The surface that this nanobody covered on its target, a BrnT family toxin from Enterobacterales, was made up of the C-terminal helix, the strands beside it and nearby loops.

Target sequence: MDICYDPDKDVKNRRKHGYSLADSALLDWDEMVVYEDNRQPFDEIRLIGLTYGLARLGNRIFSVCFTEHEEVYRIISLRLATRKEIQRYAET

Starting nanobody (VHH, 116 residues): QLQLVESGGGLVQAGGSMRLSCAASGSVANRSMGWHRQAPGKQRELVAAILPADIYYDDSVKGRFTISRDNTKNTVYLQMNSLKVEDTAVYYCARRERGKLGYRYWGQGTQVTVSS

Structure prediction before any mutation:
Amino acid sequence: MDICYDPDKDVKNRRKHGYSLADSALLDWDEMVVYEDNRQPFDEIRLIGLTYGLARLGNRIFSVCFTEHEEVYRIISLRLATRKEIQRYAET
Amino acid sequence: QLQLVESGGGLVQAGGSMRLSCAASGSVANRSMGWHRQAPGKQRELVAAILPADIYYDDSVKGRFTISRDNTKNTVYLQMNSLKVEDTAVYYCARRERGKLGYRYWGQGTQVTVSS
């Protein structure tokens, strides 16, 4: 699996959430709960993934917003999951 | 393969306390473990979950129930305080499996009955 991201969004994500979008490579993509991001009115399908951050991410639950094309994941945002998102993970 | 055995259920008065134990035949460290319950005529529901670095409680039990684990004994606990009649249910210990969604391994359950 390959990961890419917009450098400008990476700077914004680091400022807002304290994580580089490159940190998404440390996510456990195999145990991810995925659903569509319905906040967007456009045709682009964005996905929300909830899963563990491995290694230095401390096994916390993270939320990653991304798109996928031909096994390349374009990362839009990365942050710790909210309490409601942890609930969604635990219940799924 | 993996086996989960619950114990500690029984009859208790409302307002009382009880601790459930879930003994696992394998490691509980860094695993997602959950306590579910099923009351008569209702669907099974998640009560509490202990994740590698996070804990979840259903709103109906938050502040009254505490989930914990002892990795040296491969055991997960559910401490239940301020018990209510509506907590009456069969309580199941369950574990998620890596690479799969949902709870894949289930215990046989232990009955908890709260009398008024």

All structures and outcomes here were computed, and none was measured in an experiment. Residues are numbered sequentially along each chain, with no antibody numbering scheme. Each variant was made from the best design so far and compared with it.

## Variant 1: Y56N

For the Y56N variant, the predicted strength of binding shrank. The swap replaced an aromatic ring in CDR2 with a small amide. Neither the starting design nor the variant could be placed reliably on the target, so no contact could be blamed.

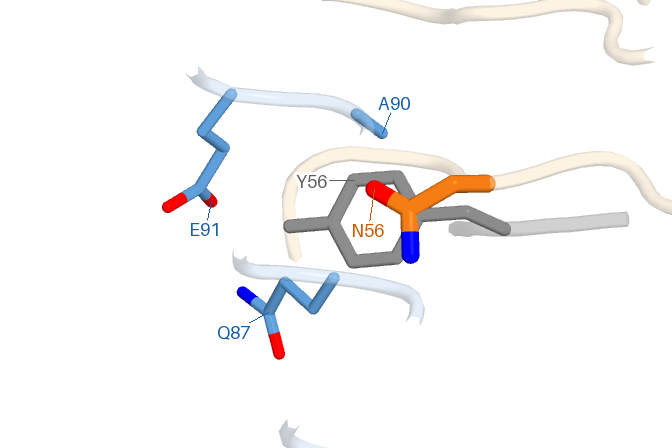
Y56N near target Gln87, Ala90 and Glu91, with the old side chain in gray, the new one in orange and target residues in blue. Here and below, any dashes link polar atoms that lie close in one sampled model; a bond that most other predictions lack is treated as absent in the text.

## Variant 2: D54R

D54R brought a decline in predicted affinity from the starting design. It reversed a charge in CDR2 and lengthened the side chain, but the binding arrangement was too uncertain, before and after, to show which change mattered.

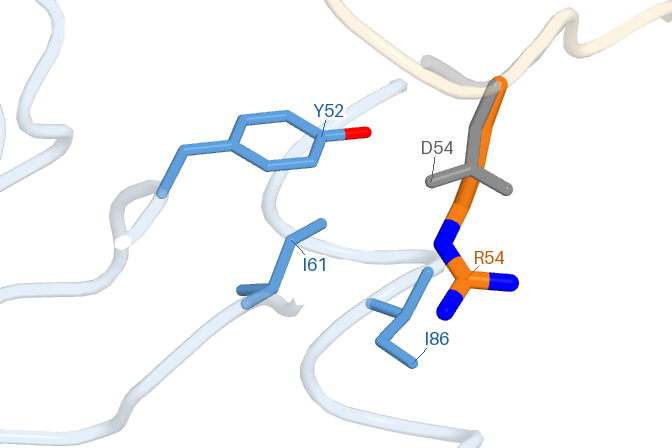
D54R near target Tyr52, Ile61 and Ile86, with the old binder laid onto the new pose.

## Variant 3: Y103F

Y103F was predicted to be looser than the starting design. This CDR3 swap kept the ring and removed only its hydroxyl. Without a dependable model of either complex, the role of that hydroxyl remained unknown.

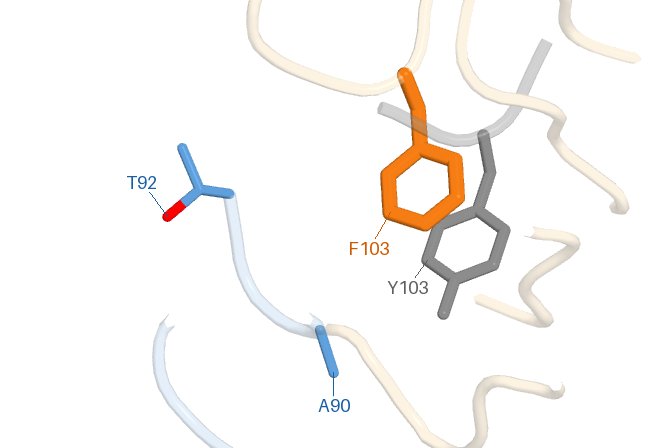
Y103F near target Ala90 and Thr92.

## Variant 4: G102R

With G102R, computed affinity for the target worsened. A flexible glycine in CDR3 became a long, positively charged residue, and the binder's placement stayed unresolved. The starting design remained the best so far.

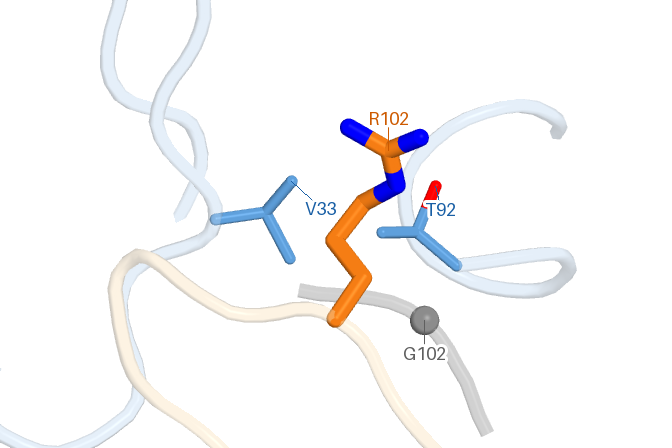
G102R near target Val33 and Thr92, with the old binder laid onto the new pose.

## Variant 5: R104Y

For the R104Y variant, the predicted strength of binding grew. The binder now took up a defined position on the target, although its new Tyr104 in CDR3 made no consistent contact there. The benefit may have been indirect, perhaps through loop shape or the removal of a positive charge. R104Y was carried forward.

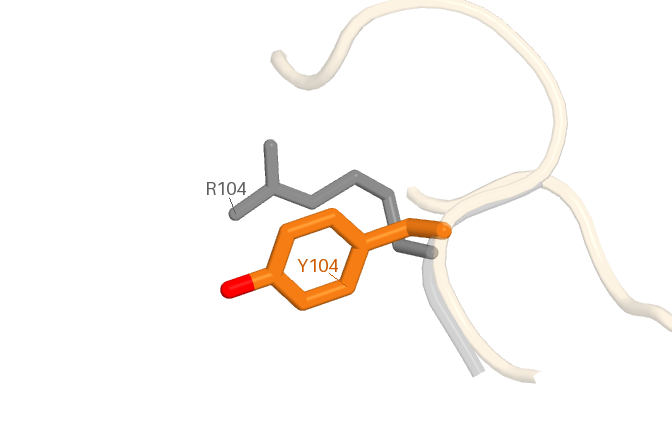
R104Y, with no target residue close enough to be drawn.

## Variant 6: D54E

D54E brought a steep decline in predicted affinity from the best design so far. Binder Asp54 had formed a salt bridge with target Arg60, hydrogen bonded to the backbone of target Ile61 and rested against target Ile86. With glutamate, the complex was no longer well defined. The charge was unchanged, which suggested that the extra methylene put the carboxylate out of register with its partners.

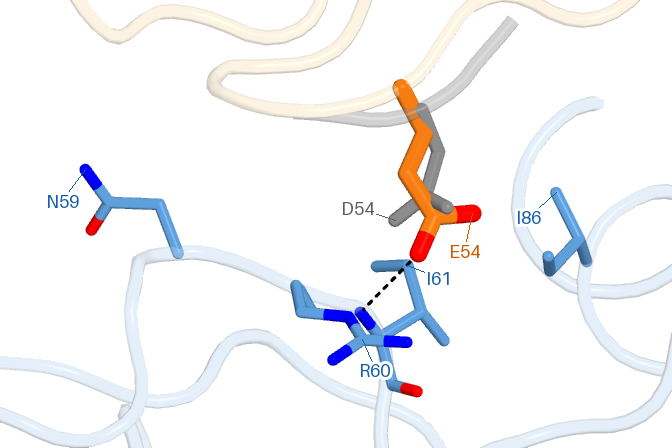
D54E near target Asn59, Arg60, Ile61 and Ile86.

## Variant 7: Y56D

Y56D was predicted to be far looser than the best design so far. Binder Tyr56 had lain against Gln87 on the target helix and hydrogen bonded to it, whereas the aspartate variant had no reliable placement. A short, charged side chain probably could not supply the reach or packing surface of the ring.

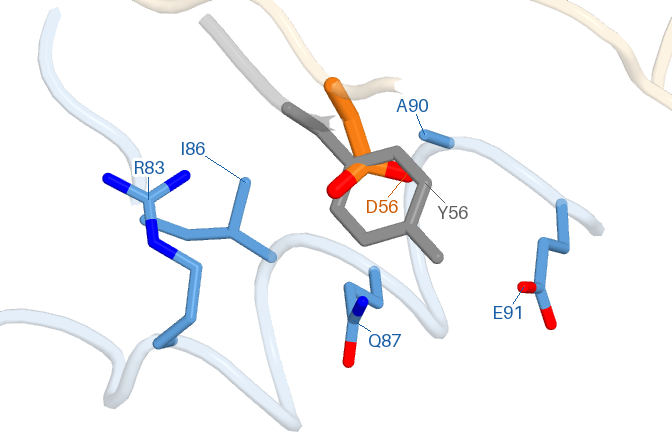
Y56D near target Arg83, Ile86, Gln87, Ala90 and Glu91.

## Variant 8: D54F

With D54F, computed affinity worsened sharply, and the binder's position became uncertain. A phenyl ring can form neither the salt bridge to target Arg60 nor the hydrogen bond to the target Ile61 backbone. Added hydrophobic surface near target Ile86 was apparently no substitute.

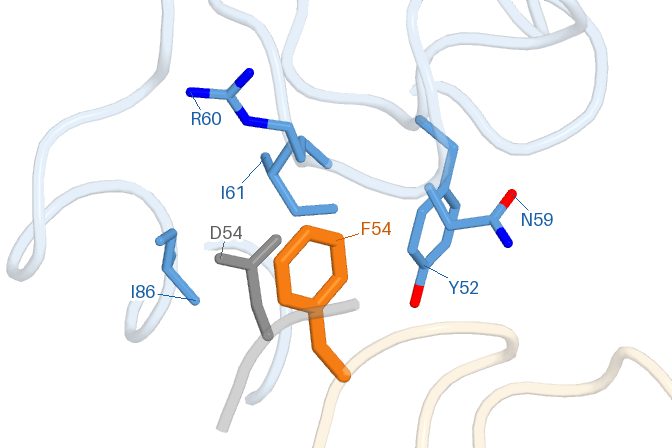
D54F near target Tyr52, Asn59, Arg60, Ile61 and Ile86.

## Variant 9: G102L

For the G102L variant, the predicted strength of binding shrank greatly. Binder Gly102 had only grazed target Thr92, yet leucine left the complex without a settled arrangement. So light a contact did not explain the loss. Since arginine had also fared worse here, CDR3 may have needed the small size or backbone freedom of glycine.

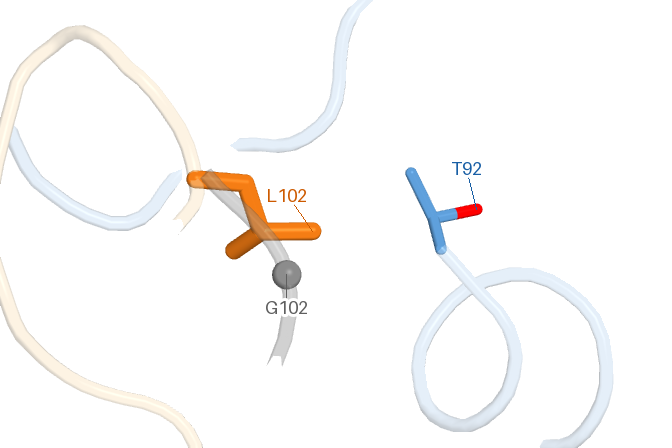
G102L near target Thr92, with the variant laid onto the earlier design's pose.

## Variant 10: S32V

S32V brought a large improvement in predicted affinity over the best design so far. Ser32 in CDR1 had merely brushed target Tyr52, while valine packed against Tyr89 and Ala90 on the target helix. Binder Leu51 also gained contact with target Ile86. A compact nonpolar side chain probably suited this hydrophobic patch better than a hydroxyl, which is costly to bury without a partner. S32V was carried forward alongside R104Y.

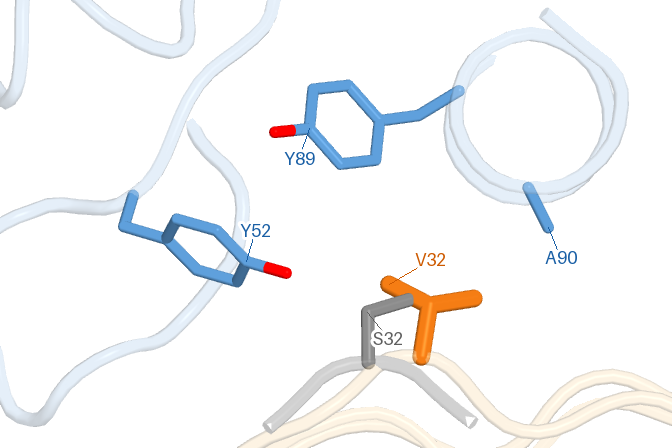
S32V near target Tyr52, Tyr89 and Ala90.

## Variant 11: L51S

L51S was predicted to be much looser than the best design so far. Leu51 in CDR2 had spanned target Ile61 on a strand and target Ile86 on the helix. With serine, no trustworthy binding arrangement emerged, probably because a small polar side chain could not cover these isoleucines.

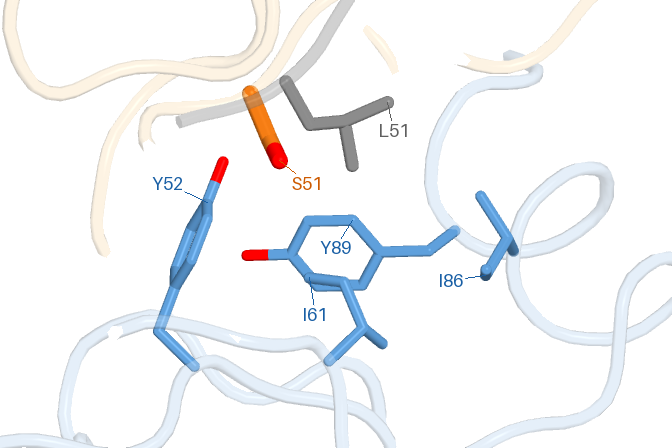
L51S near target Tyr52, Ile61, Ile86 and Tyr89.

## Variant 12: R31Y

With R31Y, computed affinity for the target improved. Neither arginine nor tyrosine at this CDR1 position held a lasting contact with the target, so the contacts left the gain unexplained. The swap was kept, making R31Y+S32V+R104Y the best design so far.

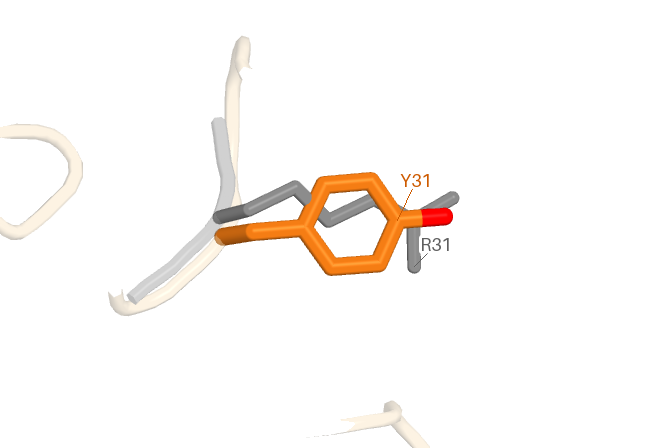
R31Y, with no target residue near enough to be shown.

## Variant 13: R98F

For the R98F variant, the predicted strength of binding shrank. Arg98 in CDR3 had formed a salt bridge with target Asp28 and leaned on target Glu31. Phenylalanine kept the Glu31 contact but lost the salt bridge, and binder Pro52 came away from target Asn59. This acidic stretch of the target appeared to favor a positive partner.

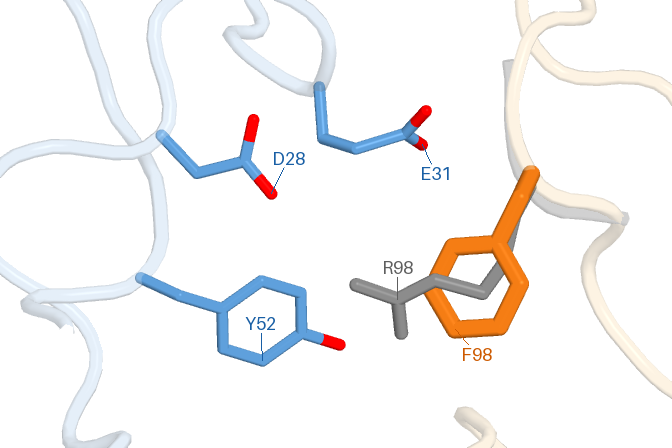
R98F near target Asp28, Glu31 and Tyr52.

## Variant 14: K100E

K100E brought no real departure in predicted affinity from the best design so far. Lys100 in CDR3 had made only glancing contact with target Asp30, and glutamate found no regular partner. Tolerance of a charge reversal suggested that the lysine contributed little, despite its acidic neighbor. The swap was not kept.

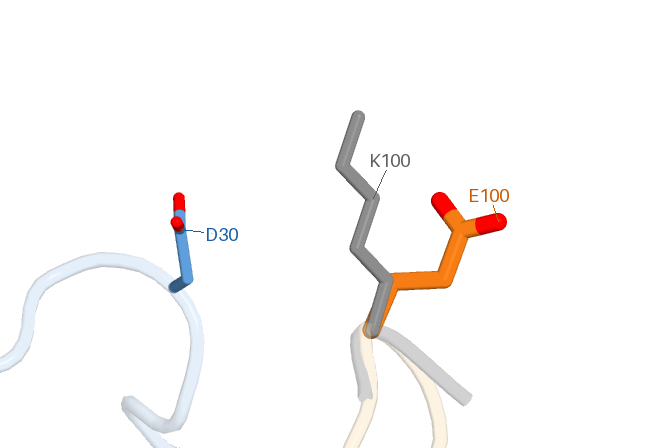
K100E near target Asp30.

## Variant 15: D54T

D54T was predicted to be far looser than the best design so far. Threonine still touched target Ile86 but lost the salt bridge and packing with target Arg60, along with the hydrogen bond to the target Ile61 backbone. Nearby, binder Pro52 left target Asn59, and the backbone of binder Ala53 lost its hydrogen bond to target Arg60. Taken with the arginine, glutamate and phenylalanine variants, this implied that the site needed both the charge and the short reach of aspartate.

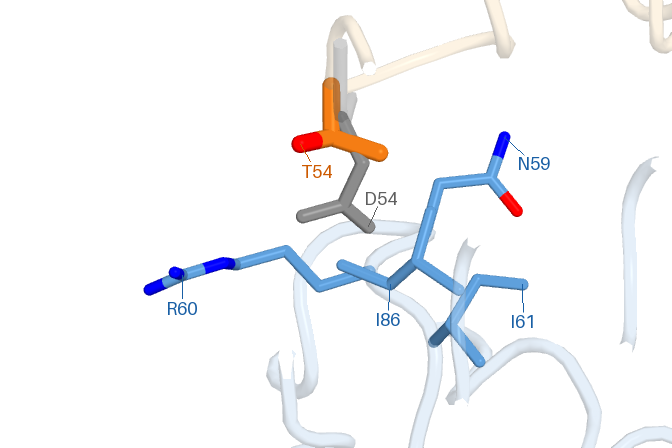
D54T near target Asn59, Arg60, Ile61 and Ile86.

## Variant 16: Y56L

With Y56L, computed affinity worsened greatly. Binder Tyr56 had packed against target Arg83 and Gln87 and hydrogen bonded to the latter. Leucine touched target Ile86 and Gln87 but made no hydrogen bond, and binder Tyr104 lost the packing it had by then acquired with target Thr92. As asparagine and aspartate had also done worse, the helix seemed to favor a broad ring with a polar tip.

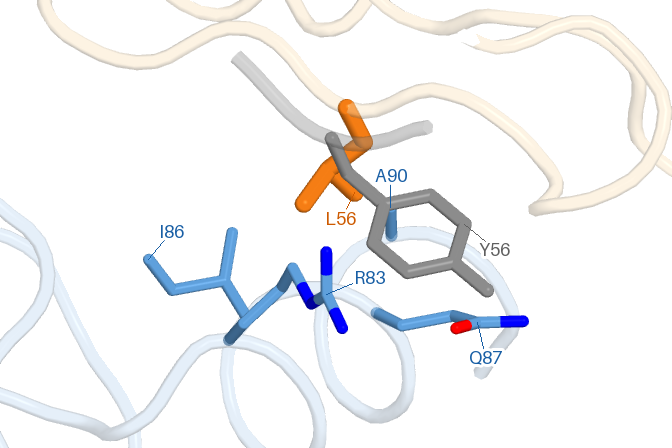
Y56L near target Arg83, Ile86, Gln87 and Ala90.

## Variant 17: V32I

For the V32I variant, the predicted strength of binding shrank. Isoleucine met target Tyr89 and Ala90 as valine had, and the losses appeared in CDR3. Binder Arg98 no longer rested on target Glu31, while binder Tyr104 lost its packing with target Thr92 and its hydrogen bond to that residue's backbone. The extra carbon may have nudged the binder enough to disturb these contacts.

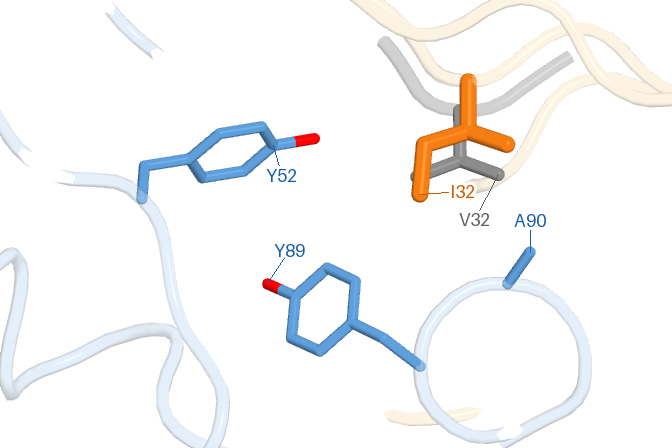
V32I near target Tyr52, Tyr89 and Ala90.

## Variant 18: L51D

L51D brought a large decline in predicted affinity from the best design so far. Leucine had covered target Ile61 and Ile86, and with aspartate the binder could not be positioned with any certainty. Burying a charge against hydrocarbon is costly, and the result agreed with L51S in suggesting a need for nonpolar bulk here.

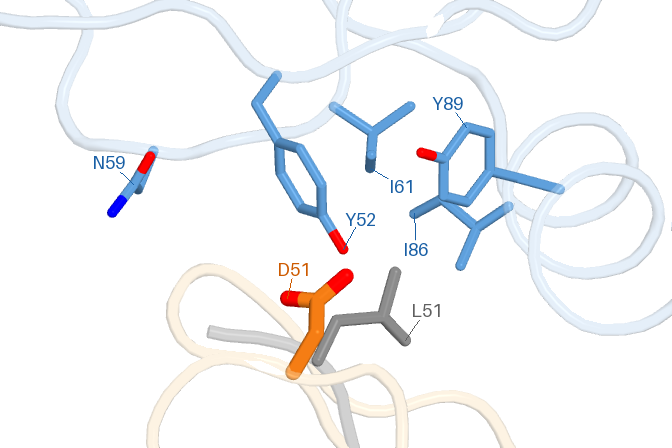
L51D near target Tyr52, Asn59, Ile61, Ile86 and Tyr89, with the variant laid onto the earlier design's pose.

## Variant 19: P52W

P52W was predicted to be looser than the best design so far. Pro52 in CDR2 had sat against target Tyr52 and Asn59, and tryptophan reached target Ile61 and Tyr89 as well. Binder Leu51 gained contact with target Ala90, and binder Asp54 gained packing with target Ile61. The backbone of binder Ala53 traded its hydrogen bond with target Arg60 for one with the target Asn59 backbone. However, binder Val32 lost its hold on target Tyr89 and Ala90. The bulky ring probably displaced contacts worth more than those it added.

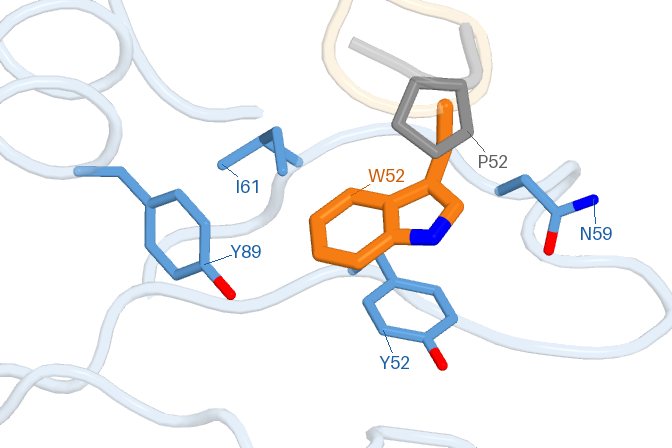
P52W near target Tyr52, Asn59, Ile61 and Tyr89.

## The final design

The best design overall was R31Y+S32V+R104Y. It was predicted to bind far better than the starting design, and its interface was modelled with confidence.

Final sequence: QLQLVESGGGLVQAGGSMRLSCAASGSVANYVMGWHRQAPGKQRELVAAILPADIYYDDSVKGRFTISRDNTKNTVYLQMNSLKVEDTAVYYCARRERGKLGYYYWGQGTQVTVSS

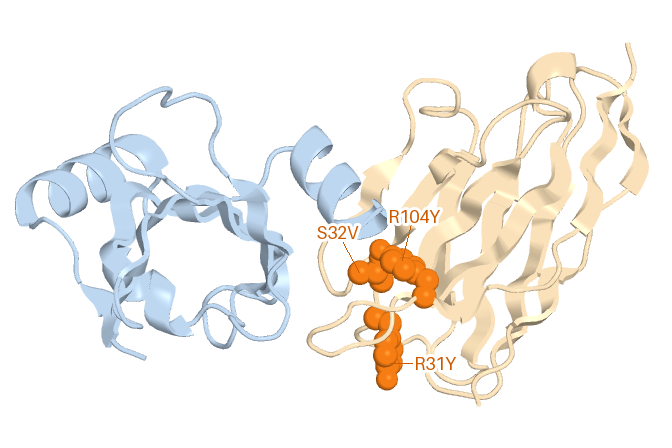
The whole final complex, with the target in pale blue, the binder in pale orange and the side chains changed by R31Y+S32V+R104Y as orange spheres.

## What this target wants from a binder

The predictions favored an interface centered on CDR2, with each side chain closely matched to its surroundings. Binder position 51 called for a nonpolar residue such as leucine over target Ile61 and Ile86. Position 54 called for aspartate, paired with target Arg60 and the target Ile61 backbone, and position 56 for tyrosine along target Arg83 and Gln87. In CDR1, valine at position 32 suited target Tyr89 and Ala90 better than either serine or isoleucine.

In CDR3, the predictions favored a positive Arg98 facing target Asp28 and Glu31, glycine at 102 and tyrosine at 104. In the final model, binder Tyr104 lay against target Thr92 and hydrogen bonded to the backbone of target Ala90 and Thr92. Tyrosine was also preferred at binder positions 31 and 103, for reasons the contacts did not reveal, while position 100 tolerated either charge. Other contacts went untested, including binder Leu46 with target Ala90 and Glu91, binder Asp59 with target Arg83, and binder Arg96 with target Tyr89 and Thr92.

On the binder, the predictions argued against small polar or acidic residues at 51, replacing Asp54 even with glutamate, giving up the tyrosine at 56 and removing the charge at 98. They also disfavored bulk beyond valine at 32, proline at 52 or glycine at 102. At 32 and 52, a larger side chain kept or extended its own contacts while others were lost, so a swap here is best judged across the whole interface.